# Side-chain changes in an antibody Fv designed against a DUF982 protein

The target is a DUF982 domain-containing protein from Alphaproteobacteria. Its site spans several helical segments, a connecting loop and the acidic end of the sequence shown.

Target sequence: MTMTFQDVIAVLGPVDETLVAEVIATGATQAELAEAWAWCNNDEALMGEGRHLATGRVAVLVDLLAADEEEQDE

Starting Fv: VH: EVQLQQSGPELVKPGASVKMSCKASGYTITSSSMHWVKQKPGQGLEWIGFIVPSFDITKYNEKFKGKATLTSDKSSSTAYMELSSLTSKDSAVYYCARGGKLTPYFLYWGQGTTLTVSS VL: DVLMTQTPLSLPVSLGDQASISCRSSQSLVHKVGKYYLEWYLQKPGQSPKLLIYKASNRYSGVPDRFSGSGSGTDFTLKISRVEAEDLGVYYCFQTLQPPRTFGGGTKLEIK

The predicted pose of the binder on its target:
């Protein structure tokens, strides 16, 4: 089923509401969103040696989540 | 350069409605949400709500439901706020503000629209 | 609604003084990802607010390093190490974790 605003914010924290709406429109699950977020943050467990680039909905989400001028502050 | 240009001051009578505008330039209005903030003279700030123009989604602070209506026109890159059933309590400066993509902060603010409701 | 309480309401200073402004929230501002969703804005006379600090302690690009934010949970502080004339105005804290988003009542930094 589609995510709610709260479902997205639970994974990402508060972000711009346009981005939240775009994420929901992909039809992705929270698990797919969490995986995409890990890719964006260079999570070594998911991006470890020999792993392929994200595919499917996860790849779409990674593209949506690409940092802008503010960059991630983590 | 991102700029938010708001419409000019309004002087209106109680019971009327007013619609103010916030024109965005230097970016596509569909790429982020637009928020509205109220500031009464000599007082603090109150968050009103937001519109997501690309999805035509609106959400409101409960205090402003029924008072404020947020719309947008994507072709003119303009967001609008209509305030209805005006009373003197609605006299304030109203700002539009735009945030960053991955953060909820407001980077860009309009210059404000002063609304005076006078009998 | 999350109540945001700022102290003091007015903070008279001499130029070059250190200034410290407190913001207390009625609920924790931590998201489960370990980030505090608290911001500081400065509104100079006749201007719209300007972002200074986000996520409690991060200076926005171009903000002088004499500004620092700290705190956790419900208690947050903005410090200005050496006040300059351009720093005068009203400071607001702002929480974005819990709808509705809410501002503190403001602290006016002014010359003694």
């Amino acid at each position: 089923m589609t995510m709610t605003f709260q479902d997205v914010i639970a994974v990402l924290g508060p972000v711009d509401e346009t981005l939240v709406a775009e994420v929901i429109a992909t039809g992705a699950t929270q698990a797919e969103l969490a995986e995409a977020w890990a890719w964006c943050n260079n999570d070594e467990a998911l991006m470890g040696e020999g792993r392929h680039l994200a595919t499917g909905r996860v790849a779409v989400l990674v593209d949506l989540l690409a940092a802008d001028e503010e960059e991630q502050d983590e | 350069e991102v700029q938010l240009q708001q419409s000019g001051p309004e002087l209106v009578k109680p019971g009327a409605s007013v619609k103010m505008s916030c024109k965005a330039s230097g970016y596509t209005i569909t790429s982020s949400s637009m928020h509205w903030v109220k500031q009464k003279p000599g007082q603090g700030l109150e968050w009103i709500g937001f519109i997501v123009p690309s999805f035509d989604i609106t959400k409101y602070n409960e205090k402003f439901k029924g008072k404020a209506t947020l719309t947008s026109d994507k072709s003119s890159s303009t967001a609008y706020m209509e305030l209805s059933s005006l009373t003197s309590k609605d006299s304030a400066v109203y700002y539009c503000a735009r945030g960053g993509k991955l953060t909820p902060y407001f980077l860009y603010w309009g210059q404000g629209t002063t609304l005076t409701v006078s009998s | 609604d999350v109540l945001m309480t700022q102290t003091p309401l007015s903070l008279p200073v001499s130029l070059g003084d250190q200034a410290s402004i407190s913001c207390r929230s009625s609920q924790s501002l931590v998201h489960k990802v370990g980030k505090y969703y608290l911001e500081w804005y400065l509104q100079k006379p006749g201007q719209s607010p300007k972002l200074l600090i986000y996520k409690a302690s991060n200076r926005y690009s171009g903000v002088p390093d004499r500004f620092s934010g700290s705190g956790s949970g419900t208690d947050f502080t903005l410090k200005i190490s050496r006040v300059e004339a351009e720093d005068l105005g009203v400071y607001y804290c702002f929480q974005t974790l819990q709808p509705p988003r809410t501002f503190g009542g403001g602290t006016k930094l002014e010359i003694k």

All structures and binding effects here come from computation, not experiment. Numbering is sequential along each chain, and Fv residues are labelled VH or VL. Each mutant is built on and compared with the template, the best design so far.

## VL Thr96Ser and Leu97Met

In CDR-L3, VL Thr96 grazes target Pro14 and VL Leu97 packs against it. Grafting both changes onto the starting Fv improves its predicted grip, and this mutant becomes the template.

The new residues meet that proline much as before. Elsewhere, VH Ser33 shifts hydrogen bonding toward target Thr18, and VH Phe50 leaves target Phe5. The local contacts do not explain the gain.

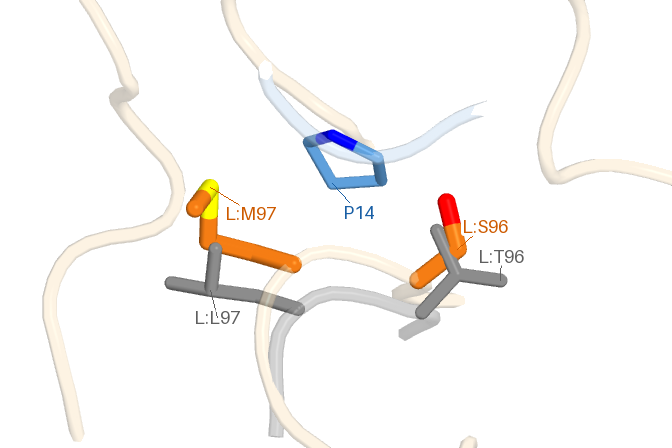
VL Leu97Met and Thr96Ser beside target Pro14, with old side chains gray, new ones orange and target residues blue. Dashes in these pictures mark polar contacts in a single prediction; the text goes by what most predictions agree on, which may be fewer bonds.

## VH Phe50Arg and Pro104Val

VH Phe50 rests against target Glu17, and VH Pro104 against target Pro14. In this mutant, the modelled hold is far weaker.

VH Arg50 forms a salt bridge with target Glu17, which loses its bonds to VH His35 and VL Arg101. VH Val104 covers target Pro14 and Val15. Crowding positive charge around the glutamate may be costly, as may losing proline's rigidity in CDR-H3.

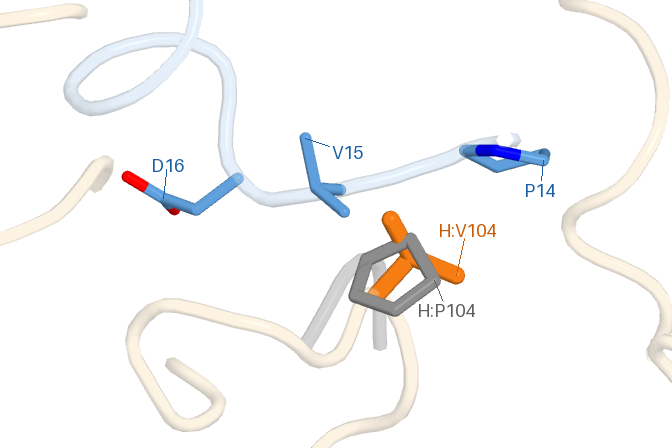
VH Pro104Val with target Pro14, Val15 and Asp16.

## VH Phe50Gln with VL Ser61Gly

VH Phe50 lies against target Glu17, while VL Ser61 skims target Asp73. Swapping in this pair leaves predicted binding about equal, so the template stays.

VH Gln50 hydrogen-bonds to target Glu17 and VH Lys59 adds a salt bridge, perhaps offsetting the bonds lost from VH His35 and VL Arg101. VL Gly61 only brushes target Glu74.

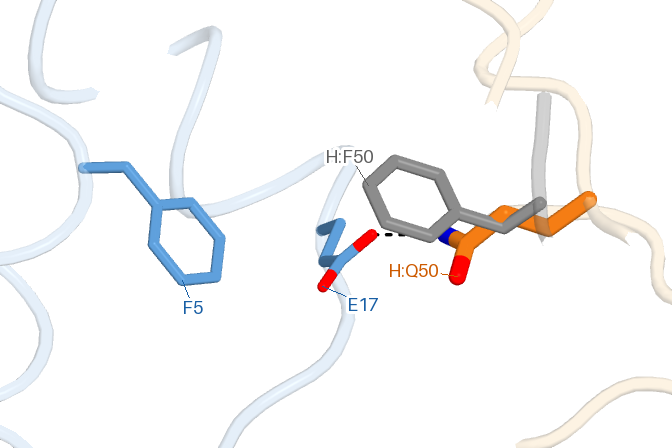
VH Phe50Gln with target Phe5 and Glu17.

## VH Val52Pro and Leu102Met with VL Arg101Gln

VH Val52 contacts target Glu17 and Thr18, VH Leu102 meets target Ala67, and VL Arg101 pairs with the charge of target Glu17. Adding these changes greatly loosens the computed grip.

The mutant cannot be placed reliably on the target, so its contacts are unknown. Removing a salt bridge and constraining CDR-H2 with proline are both plausible causes.

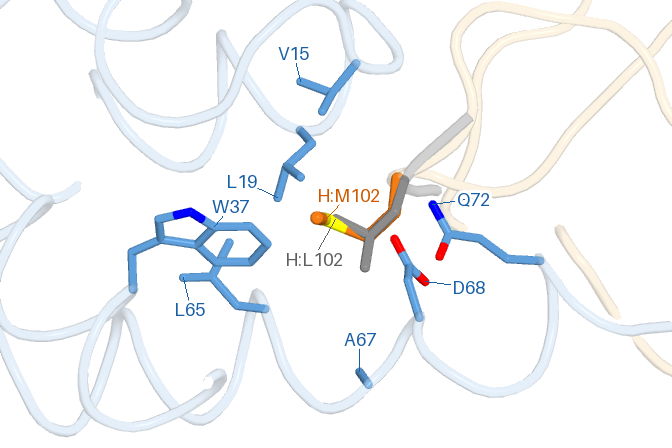
VH Leu102Met with target Val15, Leu19, Trp37, Leu65, Ala67, Asp68 and Gln72.

## VH Ser54Asp and Tyr105Phe with VL Ser96Arg

VH Ser54 lightly touches target Thr18, VL Ser96 grazes target Pro14, and VH Tyr105 has no consistent target partner. This mutant's predicted hold is much weaker.

No dependable binding geometry emerges. The aspartate may be repelled by the acidic target, or arginine may be too large for a position that held serine or threonine.

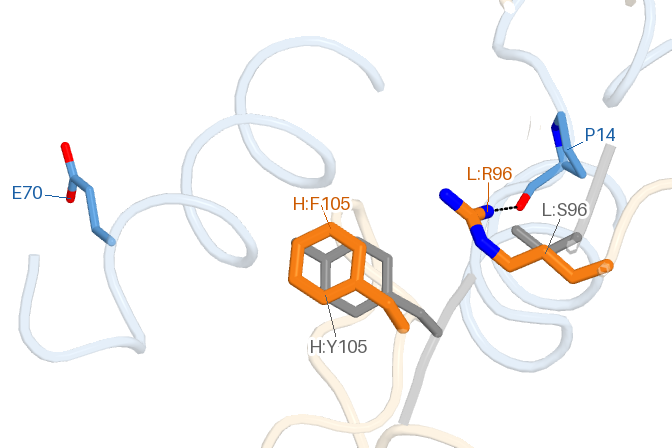
VL Ser96Arg and VH Tyr105Phe with target Pro14 and Glu70.

## VH Phe50Lys with VL Ser61Asn

VH Phe50 packs against target Glu17, and VL Ser61 just reaches target Asp73. Swapping in these residues is expected to make a far weaker binder.

The Fv's placement is uncertain. Since arginine at VH position 50 also accompanies a large loss and glutamine does not, positive charge may be unsuitable there, although each mutant carries a second change.

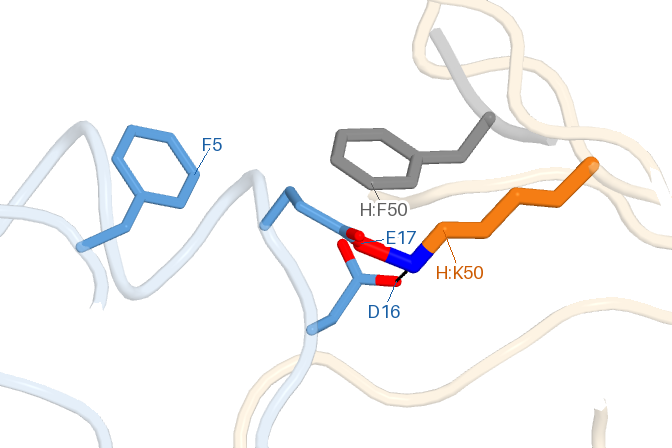
VH Phe50Lys with target Phe5, Asp16 and Glu17.

## VH Ser33Ala and Gly100Arg

VH Ser33 hydrogen-bonds along target Asp16, Glu17 and Thr18, while VH Gly100 brushes target Asp16. Grafting on this pair improves the predicted grip, and both changes are carried forward.

VH Ala33 keeps its backbone bonds to target Asp16 and Thr18, suggesting that the hydroxyl is dispensable. VH Arg100 reaches target Glu71, and VH Thr103 gains a backbone bond to target Asp16. Positive charge near the acidic tail may help, but neither change is tested alone.

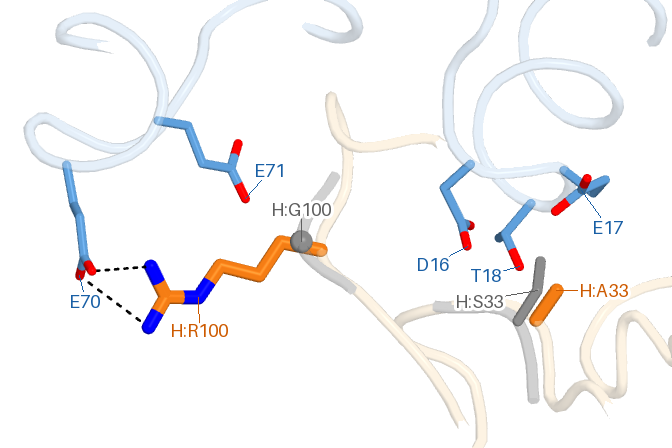
VH Ser33Ala and Gly100Arg with target Asp16, Glu17, Thr18, Glu70 and Glu71.

## VH Phe55Trp and Ile57Phe

VH Phe55 lies on a target helix at Ala21, Glu22 and Ala25, and VH Ile57 skims target Phe5 and Ala21. In this mutant, the computed hold is far weaker.

VH Trp55 keeps the alanines but loses target Glu22, while VH Phe57 packs against target Phe5. The added bulk may fit this surface poorly, though such modest contact differences hardly explain so large a loss.

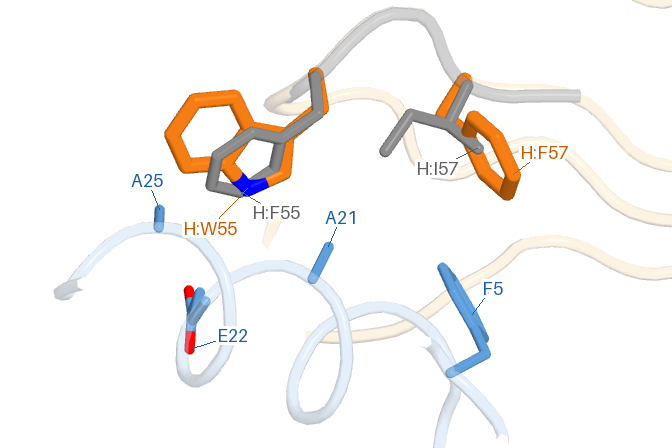
VH Phe55Trp and Ile57Phe with target Phe5, Ala21, Glu22 and Ala25.

## VH Lys101Arg and Thr103Val

Both original residues bond backbone to backbone with target Asp16. VH Lys101 also contacts target Leu19 and hydrogen-bonds to the target backbone at Leu64 and Ala66. Swapping in the pair leaves predicted affinity about the same, and neither change is kept.

The bonds to target Asp16 persist. VH Arg101 trades the bond to target Ala66 for a salt bridge with target Glu22, and VH Leu102 leaves target Ala67. Gains and losses may cancel.

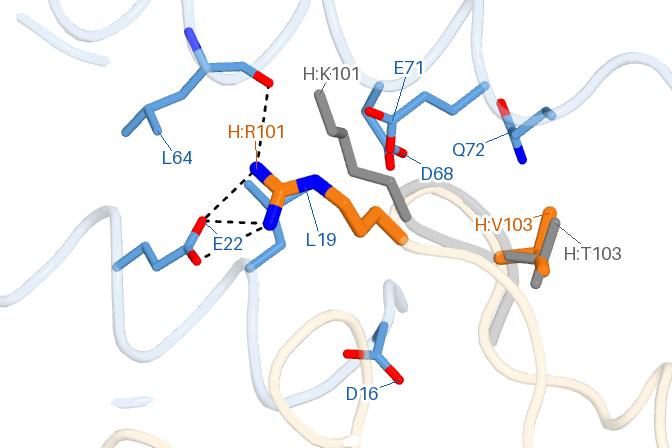
VH Lys101Arg and Thr103Val with target Asp16, Leu19, Glu22, Leu64, Asp68, Glu71 and Gln72.

## VH Ser31Ala and Tyr105Ile

VH Ser31 grazes target Asp16 and Thr18, and VH Tyr105 makes no lasting target contact. Introducing both changes sharply loosens the modelled grip.

Their own contacts are unchanged, but CDR-H3 loses interactions with target Asp16, Ala66 and Ala67, even as VH Lys101 gains a salt bridge to target Glu22. The tyrosine may support this loop from within the Fv.

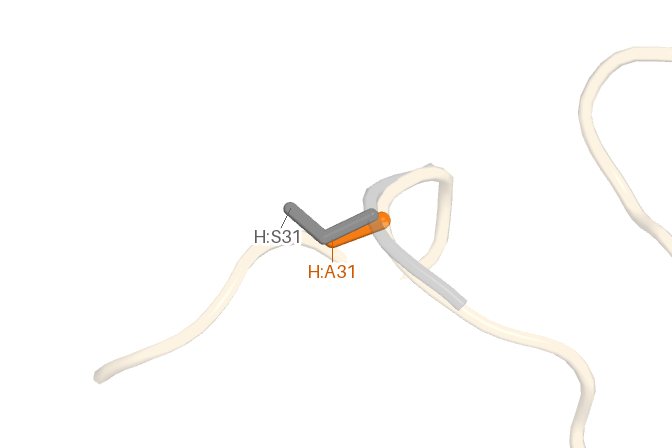
VH Ser31Ala, with no target residue near enough to be drawn.

## VH Thr30Ile and Phe55Trp

VH Thr30 just reaches target Thr18, and VH Phe55 covers target Ala21, Glu22 and Ala25. In this mutant, the predicted hold is weaker.

VH Ile30 has no stable target contact, VH Trp55 covers the same helical patch, and the VH Ser31 backbone bonds to target Thr18. These contacts offer little explanation, but a second loss involving tryptophan suggests that phenylalanine fits better.

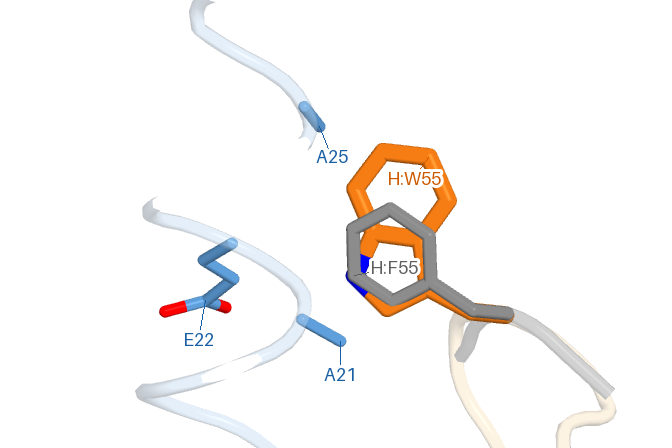
VH Phe55Trp with target Ala21, Glu22 and Ala25.

## VH Lys101Arg with VL Val33Asn and Pro99Tyr

VH Lys101 engages target Asp16, Leu19, Leu64 and Ala66, whereas neither VL residue has a regular target partner. Swapping in all three is predicted to give a stronger binder, which becomes the template.

VL Tyr99 packs against and hydrogen-bonds to target Glu17, and VL Asn33 brushes target Leu12 and Gly13. VH Arg101 releases target Ala66 but gains a salt bridge to target Glu22 and packing against target Asp68. VH Arg100 and Leu102 leave target Glu71 and Ala67, respectively. Because the earlier mutant containing VH Lys101Arg is neutral, the tyrosine is a plausible contributor, though its effect is not isolated.

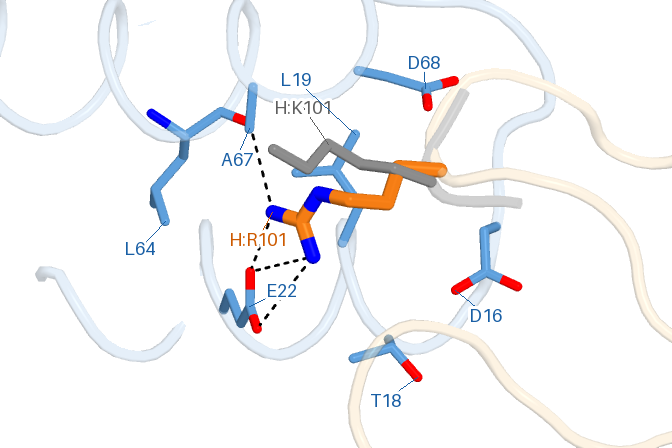
VH Lys101Arg with target Asp16, Thr18, Leu19, Glu22, Leu64, Ala67 and Asp68.

## VH Ser31Lys and Arg101Lys

VH Ser31 skims target Asp16 and Thr18, and VH Arg101 engages target Asp16, Leu19, Glu22, Leu64 and Asp68. Grafting on these changes leaves the computed grip essentially unchanged, and the template stands.

VH Lys31 remains peripheral. VH Lys101 forms its salt bridge with target Asp68 instead of Glu22 and hydrogen-bonds to target Ala66 and Glu71. Either basic side chain apparently finds an acidic partner here.

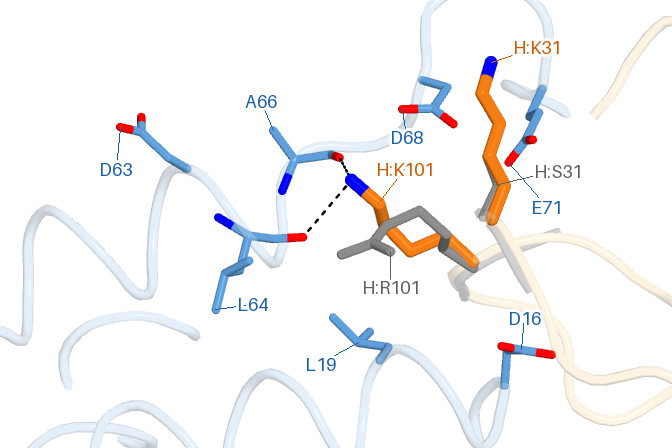
VH Arg101Lys and Ser31Lys with target Asp16, Leu19, Asp63, Leu64, Ala66, Asp68 and Glu71.

## VH Ser54Lys and Leu102Phe

VH Ser54 grazes target Thr18, and VH Leu102 now rests on target Trp37. This mutant's modelled hold is about the same, so it is not adopted.

VH Lys54 lies against target Thr18 and forms a salt bridge with target Glu22. VH Phe102 spreads over target Leu19, Trp37 and Leu65, while VH Pro104 loses target Val15. Why the broader contact brings no gain is unclear.

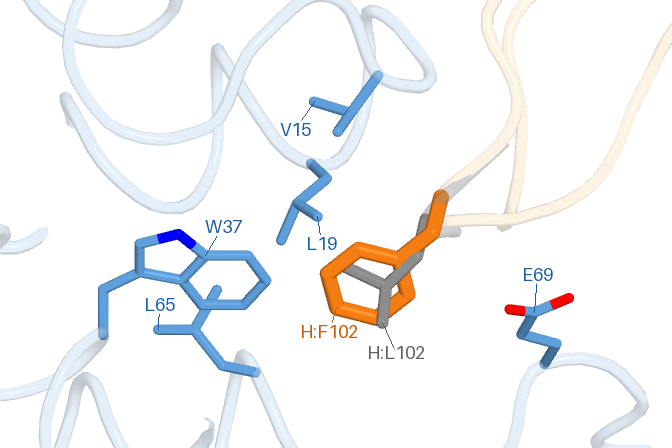
VH Leu102Phe with target Val15, Leu19, Trp37, Leu65 and Glu69.

## VH Leu102Phe with VL Val30Leu

VH Leu102 contacts target Trp37, and VL Val30 makes no sustained target contact. Swapping in both gives a roughly equal binder by prediction, and the template is retained.

VH Phe102 meets target Leu19, Trp37, Leu65 and Asp68, while VL Leu30 stays uninvolved. This largely hydrophobic patch seems to accept leucine and phenylalanine alike.

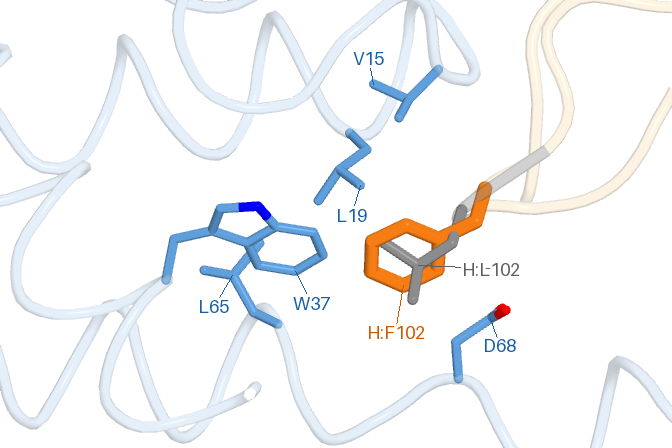
VH Leu102Phe with target Val15, Leu19, Trp37, Leu65 and Asp68.

## The resulting Fv and the target's preferences

The best design combines VH Ser33Ala, Gly100Arg and Lys101Arg with VL Val33Asn, Thr96Ser, Leu97Met and Pro99Tyr. It is predicted to bind far better than the starting Fv, with a confidently modelled interface.

Final Fv: VH: EVQLQQSGPELVKPGASVKMSCKASGYTITSSAMHWVKQKPGQGLEWIGFIVPSFDITKYNEKFKGKATLTSDKSSSTAYMELSSLTSKDSAVYYCARGRRLTPYFLYWGQGTTLTVSS VL: DVLMTQTPLSLPVSLGDQASISCRSSQSLVHKNGKYYLEWYLQKPGQSPKLLIYKASNRYSGVPDRFSGSGSGTDFTLKISRVEAEDLGVYYCFQSMQYPRTFGGGTKLEIK

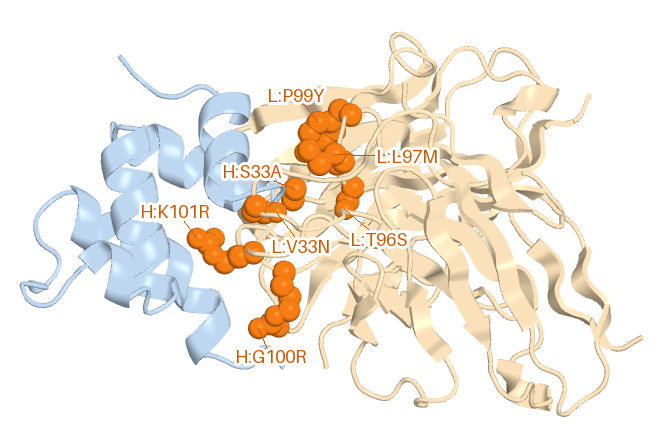
The final complex, with the target pale blue, the Fv pale orange and side chains that differ from the start as orange spheres.

The predictions favor surrounding target Glu17 with hydrogen-bond donors (VH His35, VL Tyr99), a countercharge (VL Arg101) and uncharged packing residues (VH Ala33, Phe50 and Val52). Backbone bonds from VH positions 33 and 101 hold target Asp16. Nonpolar and aromatic side chains at VH Pro104, VL Tyr37 and VL Met97 enclose target Pro14, while VL His31 bonds to the backbone of target Ile9.

In CDR-H3, they favor basic residues facing the target's acids: VH Arg100, which finally pairs with target Asp68, and arginine or lysine at VH position 101. Leucine or phenylalanine at VH position 102 suits target Trp37, and VH Phe55 suits the helix around target Ala21.

They disfavor positive charge at VH position 50, tryptophan at VH position 55 and replacement of VH Tyr105, and more tentatively VH Val52Pro, VH Ser54Asp, VL Ser96Arg and VL Arg101Gln. Each of these cautions is inferred from mutants carrying more than one change.